The target was cytochrome b-c1 complex subunit 7 from Oomycota.

Target sequence: MVLGQIAKLYQKSVAKQLRQLGLRYDDALVETAEVQRAVHWLNRDQSLARTRRLSRAADLSFKRAYLPEEIQNIQEPFNFYLQDKVAEATELADERNKLTKW

Starting minibinder: SSEKAKALYNNLKENLKEGLKEIVEIEKEIEEDDGDDDGDEIKEVIKELEEDIEDFAENVFIAFEDILRQ

Computed backbone of the complex, before any changes:
Amino acid sequence: MVLGQIAKLYQKSVAKQLRQLGLRYDDALVETAEVQRAVHWLNRDQSLARTRRLSRAADLSFKRAYLPEEIQNIQEPFNFYLQDKVAEATELADERNKLTKW
Amino acid sequence: SSEKAKALYNNLKENLKEGLKEIVEIEKEIEEDDGDDDGDEIKEVIKELEEDIEDFAENVFIAFEDILRQ
């Protein structure tokens, strides 16, 4: 009962903070080897957009400002744009490990 | 740019911790009404969320710093 409600409220709080700064959750994944490969596999447009989101968030935080409400509402904080690439990188690493464990 | 990275880290950390305090206050009201076993489990979850907030803010800091090195 309570644990599921805590998780939902926490996710909502995270989404609010991400929207206010124009960030996505996957902008801040732990930089494992697999995540670094996934970031490297982004096309030019995705990579530039990620850079611009992070730079904009830093600028906003420095100015102690947030995005206008209209812009916050169109943000996609849970667009998990790295997850398929991270999963693929992980699968390739696992296959490599199986082949080398002989 | 170091100042901007620190501002981003502090902004996320402080705001998420403030939101967690509000969640904790709601749970304290529920826990007092129920008065049962879930209290220890809730405390562990809250501790994990506090750690996740620190890690999340630090990872954003690292991601921005890496962009600056490019």

Every structure and binding outcome here was computed, and nothing was measured.

The first mutant, L12N/I42L/V45I/I53A, changed binder residues that touched the target's Leu21 (from Leu12), Val2 and Ile6 (from Ile42), Leu3 (from Val45) and Tyr10 (from Ile53). Predicted binding fell sharply. No reliable complex emerged, possibly because polar Asn12 and small Ala53 weakened hydrophobic packing.

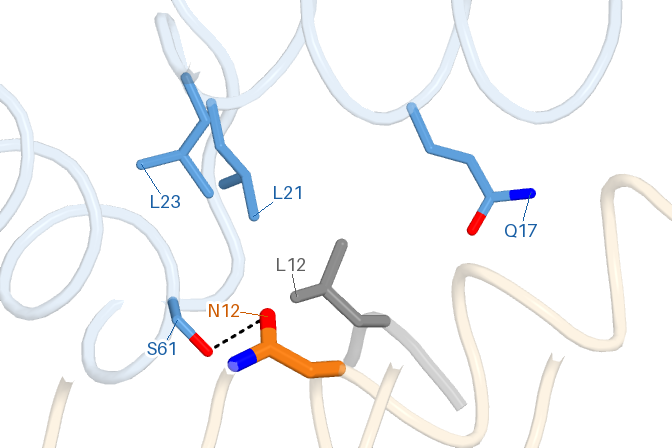
L12N near target Gln17, Leu21 and Leu23, with the old side chain gray, the new one orange and the target's residues blue. Dashes in these pictures mark polar contacts in a single prediction; the text goes by what most predictions agree on, which may be fewer bonds.

L8Q/I23N/I53M/I67T replaced Leu8, which lay against target Ala57, Ala58 and Ser61, and Ile23, against target Ile6, Leu9 and Tyr10. Ile53 had met target Tyr10, and Ile67 target Thr51 and Leu54. Compared with the parent sequence, the modelled hold was much looser. Its placement was uncertain, and three newly polar side chains probably suited these largely nonpolar patches poorly.

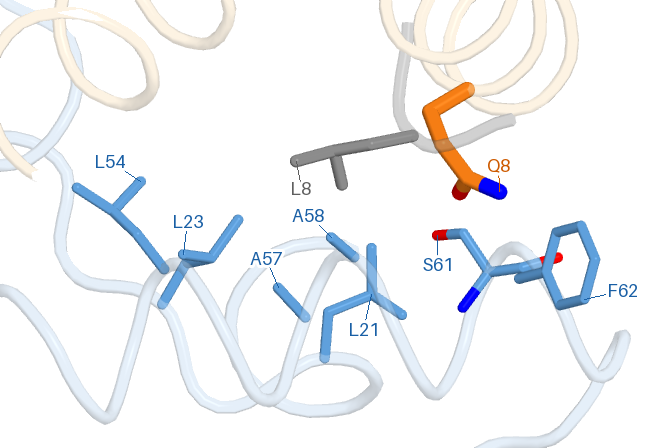
L8Q overlaid on the parent's pose, near target Ala57, Ala58 and Ser61.

F56H/I67V altered Phe56, which rested on target Leu18, Tyr25 and Ala28, and shortened Ile67 beside target Thr51 and Leu54. Predicted binding was greatly diminished, with no dependable pose. Histidine may have been too polar for the patch that phenylalanine had covered.

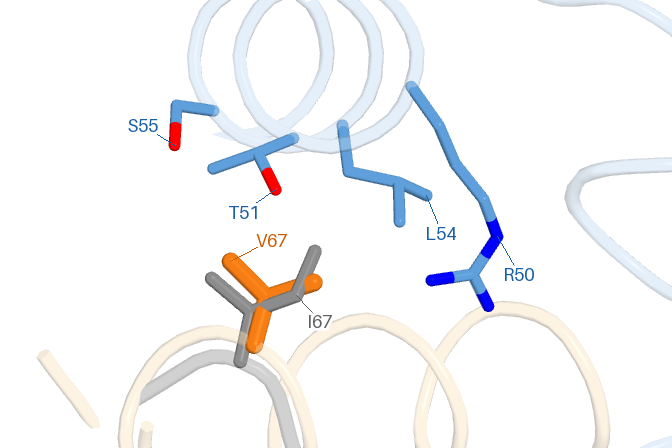
I67V beside target Thr51 and Leu54.

In E3M/L12E/D34L/E41D, the original Glu3, Leu12 and Glu41 touched target Phe62, Leu21 and Leu3, respectively, while Asp34 had no steady partner. The model put affinity far lower than before and could not settle the complex. A charge facing target Leu21 was one plausible cause.

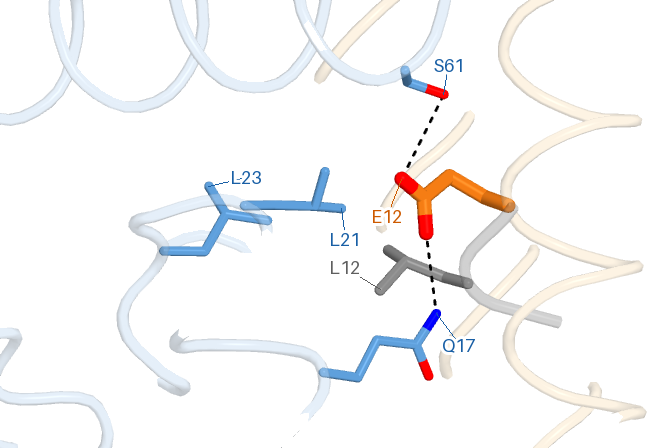
L12E near target Gln17, Leu21 and Leu23.

L49M/D52H changed two residues by target Tyr10, which Leu49 leaned on and Asp52 only grazed. Predicted binding rose sharply, and this mutant became the parent sequence. Met49 reached target Ile6 as well as Tyr10, while His52 packed against Tyr10 and hydrogen-bonded to both it and target Tyr25. A ring able to bridge two tyrosine hydroxyls seemed a good match, although the mutations were not separated here.

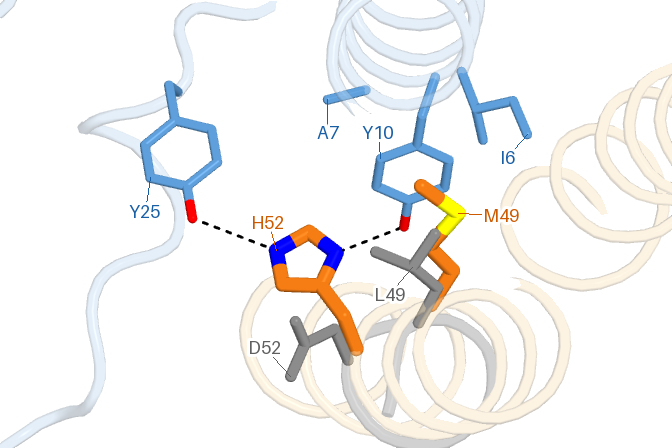
L49M and D52H with target Ile6, Tyr10 and Tyr25.

L8F/I67L exchanged the binder's hydrophobic contacts with target Ala57, Ala58 and Ser61 (position 8) and Thr51 and Leu54 (position 67). Against the new parent, the computed grip was far weaker. No trustworthy pose remained. Both residues were still nonpolar, so shape may have mattered, with phenylalanine perhaps too bulky.

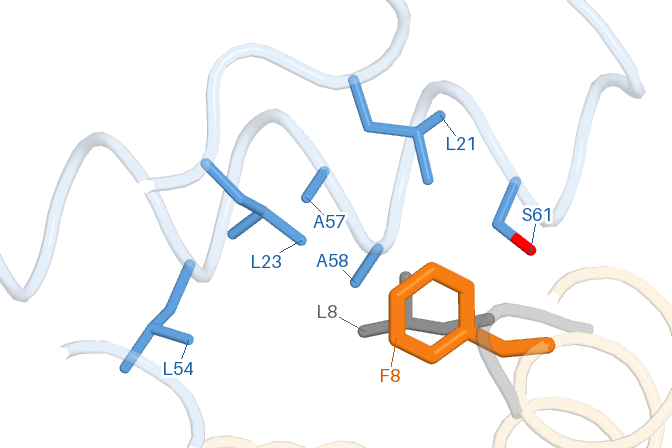
L8F facing target Ala57, Ala58 and Ser61.

L8R/I23V/A63I/D66N replaced Leu8 at that same patch, Ile23 on target Ile6, Leu9 and Tyr10, Ala63 on target Leu54, and Asp66 near the like-charged target Glu31. Binding was predicted to be much reduced, and the arrangement was unresolved. Any relief of repulsion may have been outweighed by charged Arg8 or branched Ile63.

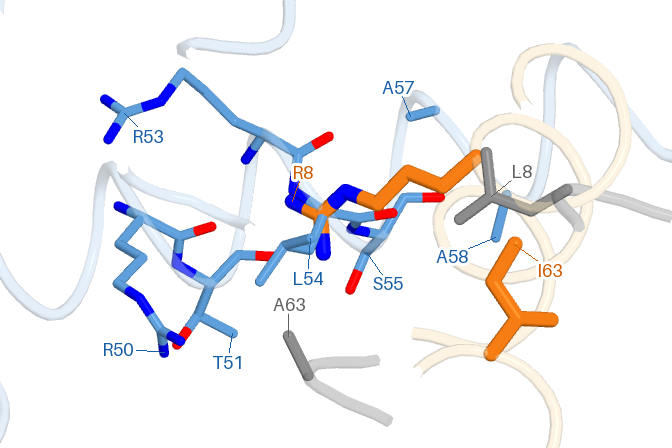
L8R and A63I superimposed on the parent's pose, near target Leu54, Ala57 and Ala58.

F56D/I62G removed the binder's ring from target Leu18, Tyr25 and Ala28, along with an isoleucine that brushed target Glu31. Modelled affinity ended far below the parent's, without a credible pose. Aspartate on a hydrophobic patch and glycine within a helix were both likely liabilities.

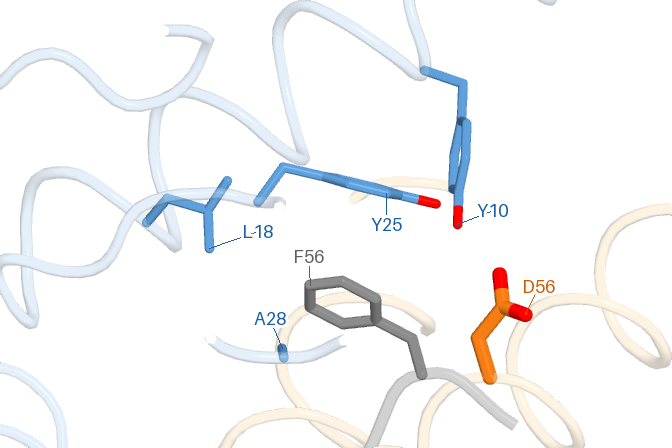
F56D near target Leu18, Tyr25 and Ala28.

L8A/N15G trimmed Leu8, on target Ala57, Ala58 and Ser61, and Asn15, which hydrogen-bonded to target Gln17 and Tyr66. The prediction was a steep drop in binding. Ala8 touched target Ala58, Ser61 and Phe62 but not Ala57, and Gly15 lost both hydrogen bonds. Binder Glu3 and Lys4 also lost packing, suggesting that the helix had resettled without leucine's bulk.

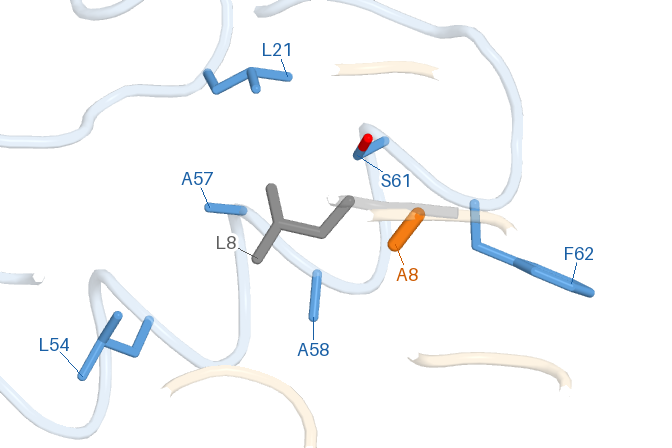
L8A among target Ala57, Ala58, Ser61 and Phe62.

I30V/I42D/N59E/A63I altered contacts with the target's Val2 (from Ile30), Leu3 and Ile6 (from Ile42), Ala28 and Val30 (from Asn59) and Leu54 (from Ala63). The predicted hold was far looser than the parent's, and no firm pose was found. Asp42 would have faced hydrocarbon, and Glu59 may have been repelled by the acidic target Asp27 and Glu31.

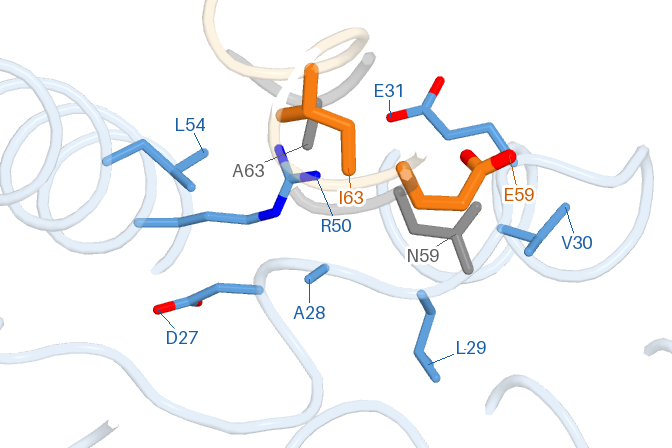
A63I and N59E near target Ala28, Val30, Glu31 and Leu54.

E3N/N15G/F56M/F64A changed Glu3 on target Phe62, Asn15 with its bonds to target Gln17 and Tyr66, Phe56 on target Leu18, Tyr25 and Ala28, and Phe64 on target Leu54, Ser55 and Ala58. Predicted binding was enhanced, and all four mutations passed into the parent sequence. Asn3 and Met56 kept most of the old contacts, whereas Gly15 and Ala64 made almost none. Binder His52 now also packed on target Tyr25, and binder Asn59 gained a hydrogen bond to the backbone of target Ala28. Shedding two bulky rings may have let the second helix seat better, though no single mutation could be credited. Tolerance of Gly15 here pointed to L8A in the earlier loss.

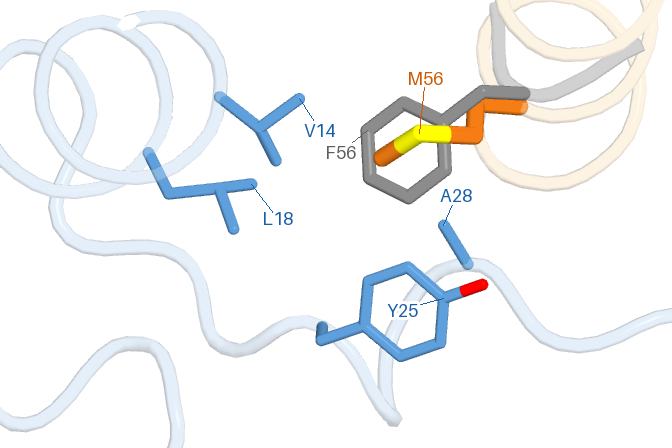
F56M near target Leu18, Tyr25 and Ala28.

G19D/A63K enlarged Gly19, which skimmed target Ser13, and Ala63, on target Leu54. The model left affinity about where it was, so the parent was kept. Asp19 hydrogen-bonded to target Ser13 and Gln17 and paired with target Lys16. Lys63 formed a salt bridge with target Glu31 and bonded to the backbone of target Leu29. These polar gains may only have repaid the cost of displacing water.

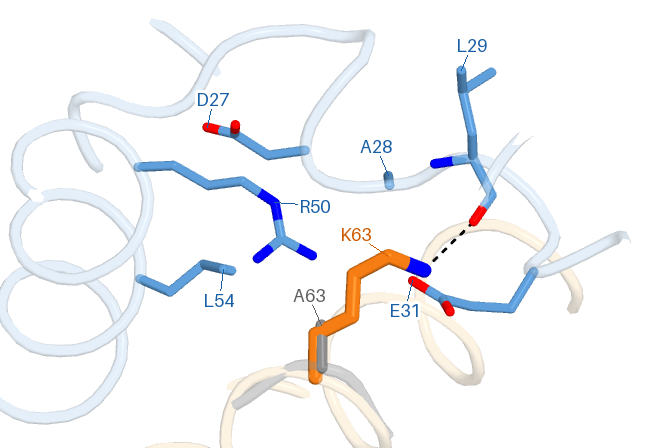
A63K near target Leu29, Glu31 and Leu54.

I30M/I42L replaced Ile30, at the fringe of target Val2, and Ile42, on target Ile6. Predicted binding was flat, and neither mutation was retained. Met30 reached target Met1 and Leu42 still met Ile6, so this end seemed to accept similar hydrophobic residues.

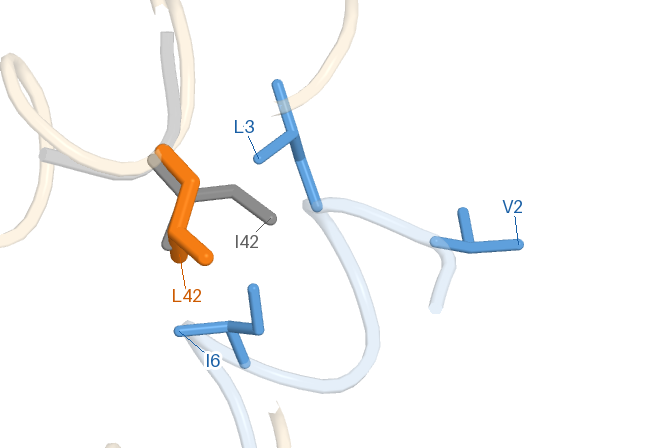
I42L beside target Val2, Leu3 and Ile6.

N11M/L20V changed Asn11, hydrogen-bonded to target Ser61, and Leu20, on target Tyr10. The modelled hold was neither firmer nor looser, and the parent stayed. Val20 kept its contact. Met11 spread across target Leu21, Ser61, Arg64, Ala65 and Tyr66, perhaps trading the Ser61 hydrogen bond for packing of similar worth.

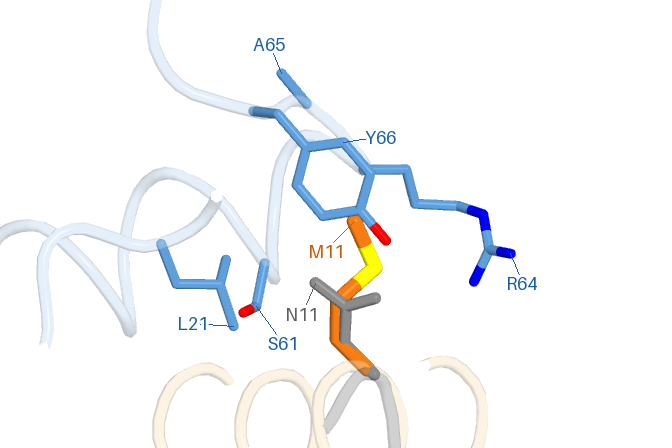
N11M among target Leu21, Ser61, Arg64, Ala65 and Tyr66.

H52W/M56S/V60Y/A63H replaced His52 between target Tyr10 and Tyr25, Met56 on target Tyr25 and Ala28, Val60 loosely near target Leu23, Ala28 and Leu54, and Ala63 on target Leu54. Computed binding was greatly diminished. Tyr60 and His63 added packing and hydrogen bonds to the target backbone, but Trp52 bonded to neither tyrosine and Ser56 scarcely reached the target. The added bulk apparently could not replace those interactions.

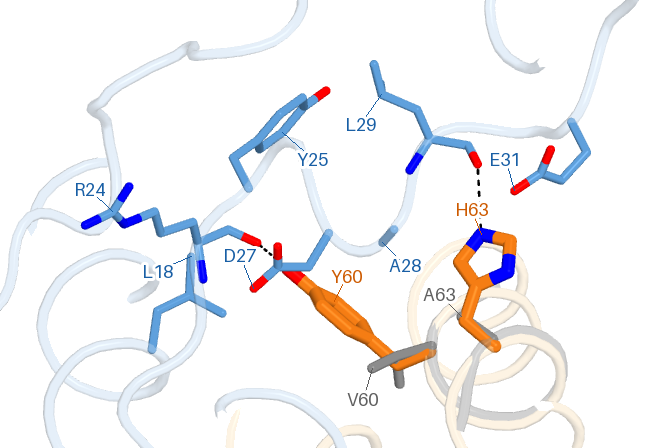
A63H and V60Y near target Leu18, Asp27, Ala28 and Glu31.

K4R/D40K/V60I/I67V altered Lys4, salt-bridged to target Asp59, the unpartnered Asp40, the loosely engaged Val60, and Ile67 on target Thr51 and Leu54. Modelled affinity stayed level, and the parent stood. Arg4 kept the salt bridge, Lys40 remained unpartnered, and Ile60 packed on target Leu23, Asp27, Ala28 and Leu54. Val67 preserved both contacts, which suggested that F56H had driven the loss in F56H/I67V.

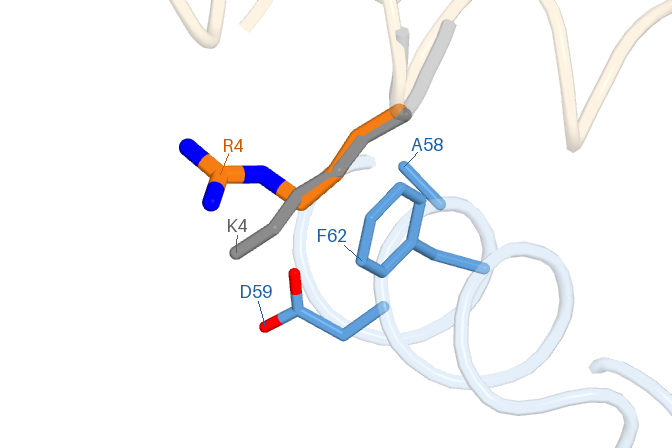
K4R with target Ala58, Asp59 and Phe62.

H52Y/N59Y replaced the binder's hydrogen-bonding links to target Tyr10 and Tyr25 (His52) and to the target Ala28 backbone (Asn59). Predicted binding dropped steeply. Tyr52 kept the Tyr25 bond but left Tyr10, while Tyr59 lost its backbone bond and lay on target Val30 and Glu31. The larger rings probably could not reproduce the original geometry.

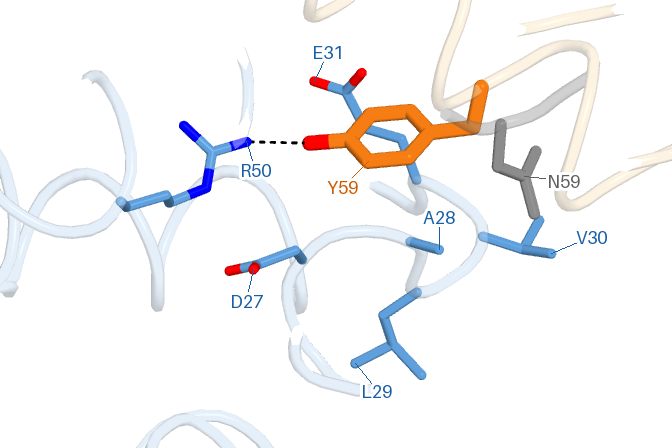
N59Y near target Ala28, Val30 and Glu31.

M49L/I67V restored leucine where Met49 touched target Ile6 and Tyr10, and shortened Ile67 on target Thr51 and Leu54. The computed hold matched the parent's, and neither mutation was adopted. Val67 kept its partners, while Leu49 gave up Ile6 at no evident cost. This implied that His52 had supplied most of the gain from L49M/D52H.

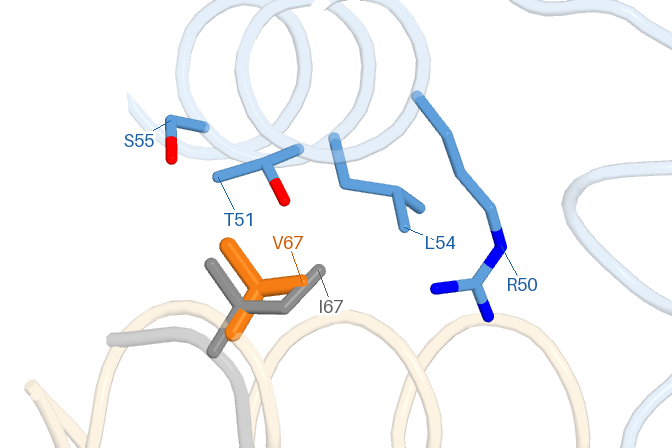
I67V near target Arg50, Thr51, Leu54 and Ser55.

The best design therefore carried E3N/N15G/L49M/D52H/F56M/F64A, and was predicted to bind far better than the start, with a confidently modelled interface.

Final sequence: SSNKAKALYNNLKEGLKEGLKEIVEIEKEIEEDDGDDDGDEIKEVIKEMEEHIEDMAENVFIAAEDILRQ

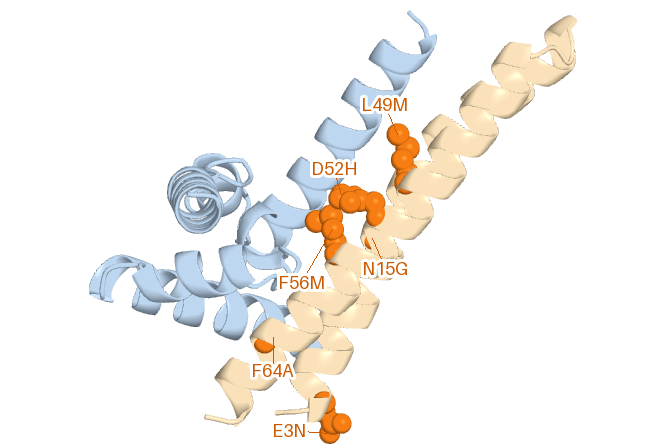
The final complex, with the target pale blue, the binder pale orange and the changed side chains as orange spheres.

The predictions favored histidine at binder position 52, bridging target Tyr10 and Tyr25, with a hydrophobic residue such as methionine at 56 and asparagine at 59 reaching the target Ala28 backbone. They also favored leucine at 8 against target Ala57 and Ala58, and aliphatic residues at 23, 42, 49 and 53 along target Ile6, Leu9 and Tyr10. Lysine or arginine served at 4, opposite target Asp59, and isoleucine or valine at 67, against target Thr51 and Leu54.

The changes to avoid, inferred mostly from combined mutations, were replacing Leu8, putting polar residues at 12, 23, 42 or 56, larger rings at 52 or 59, and isoleucine at 63. Extra contacts alone did not raise predicted affinity.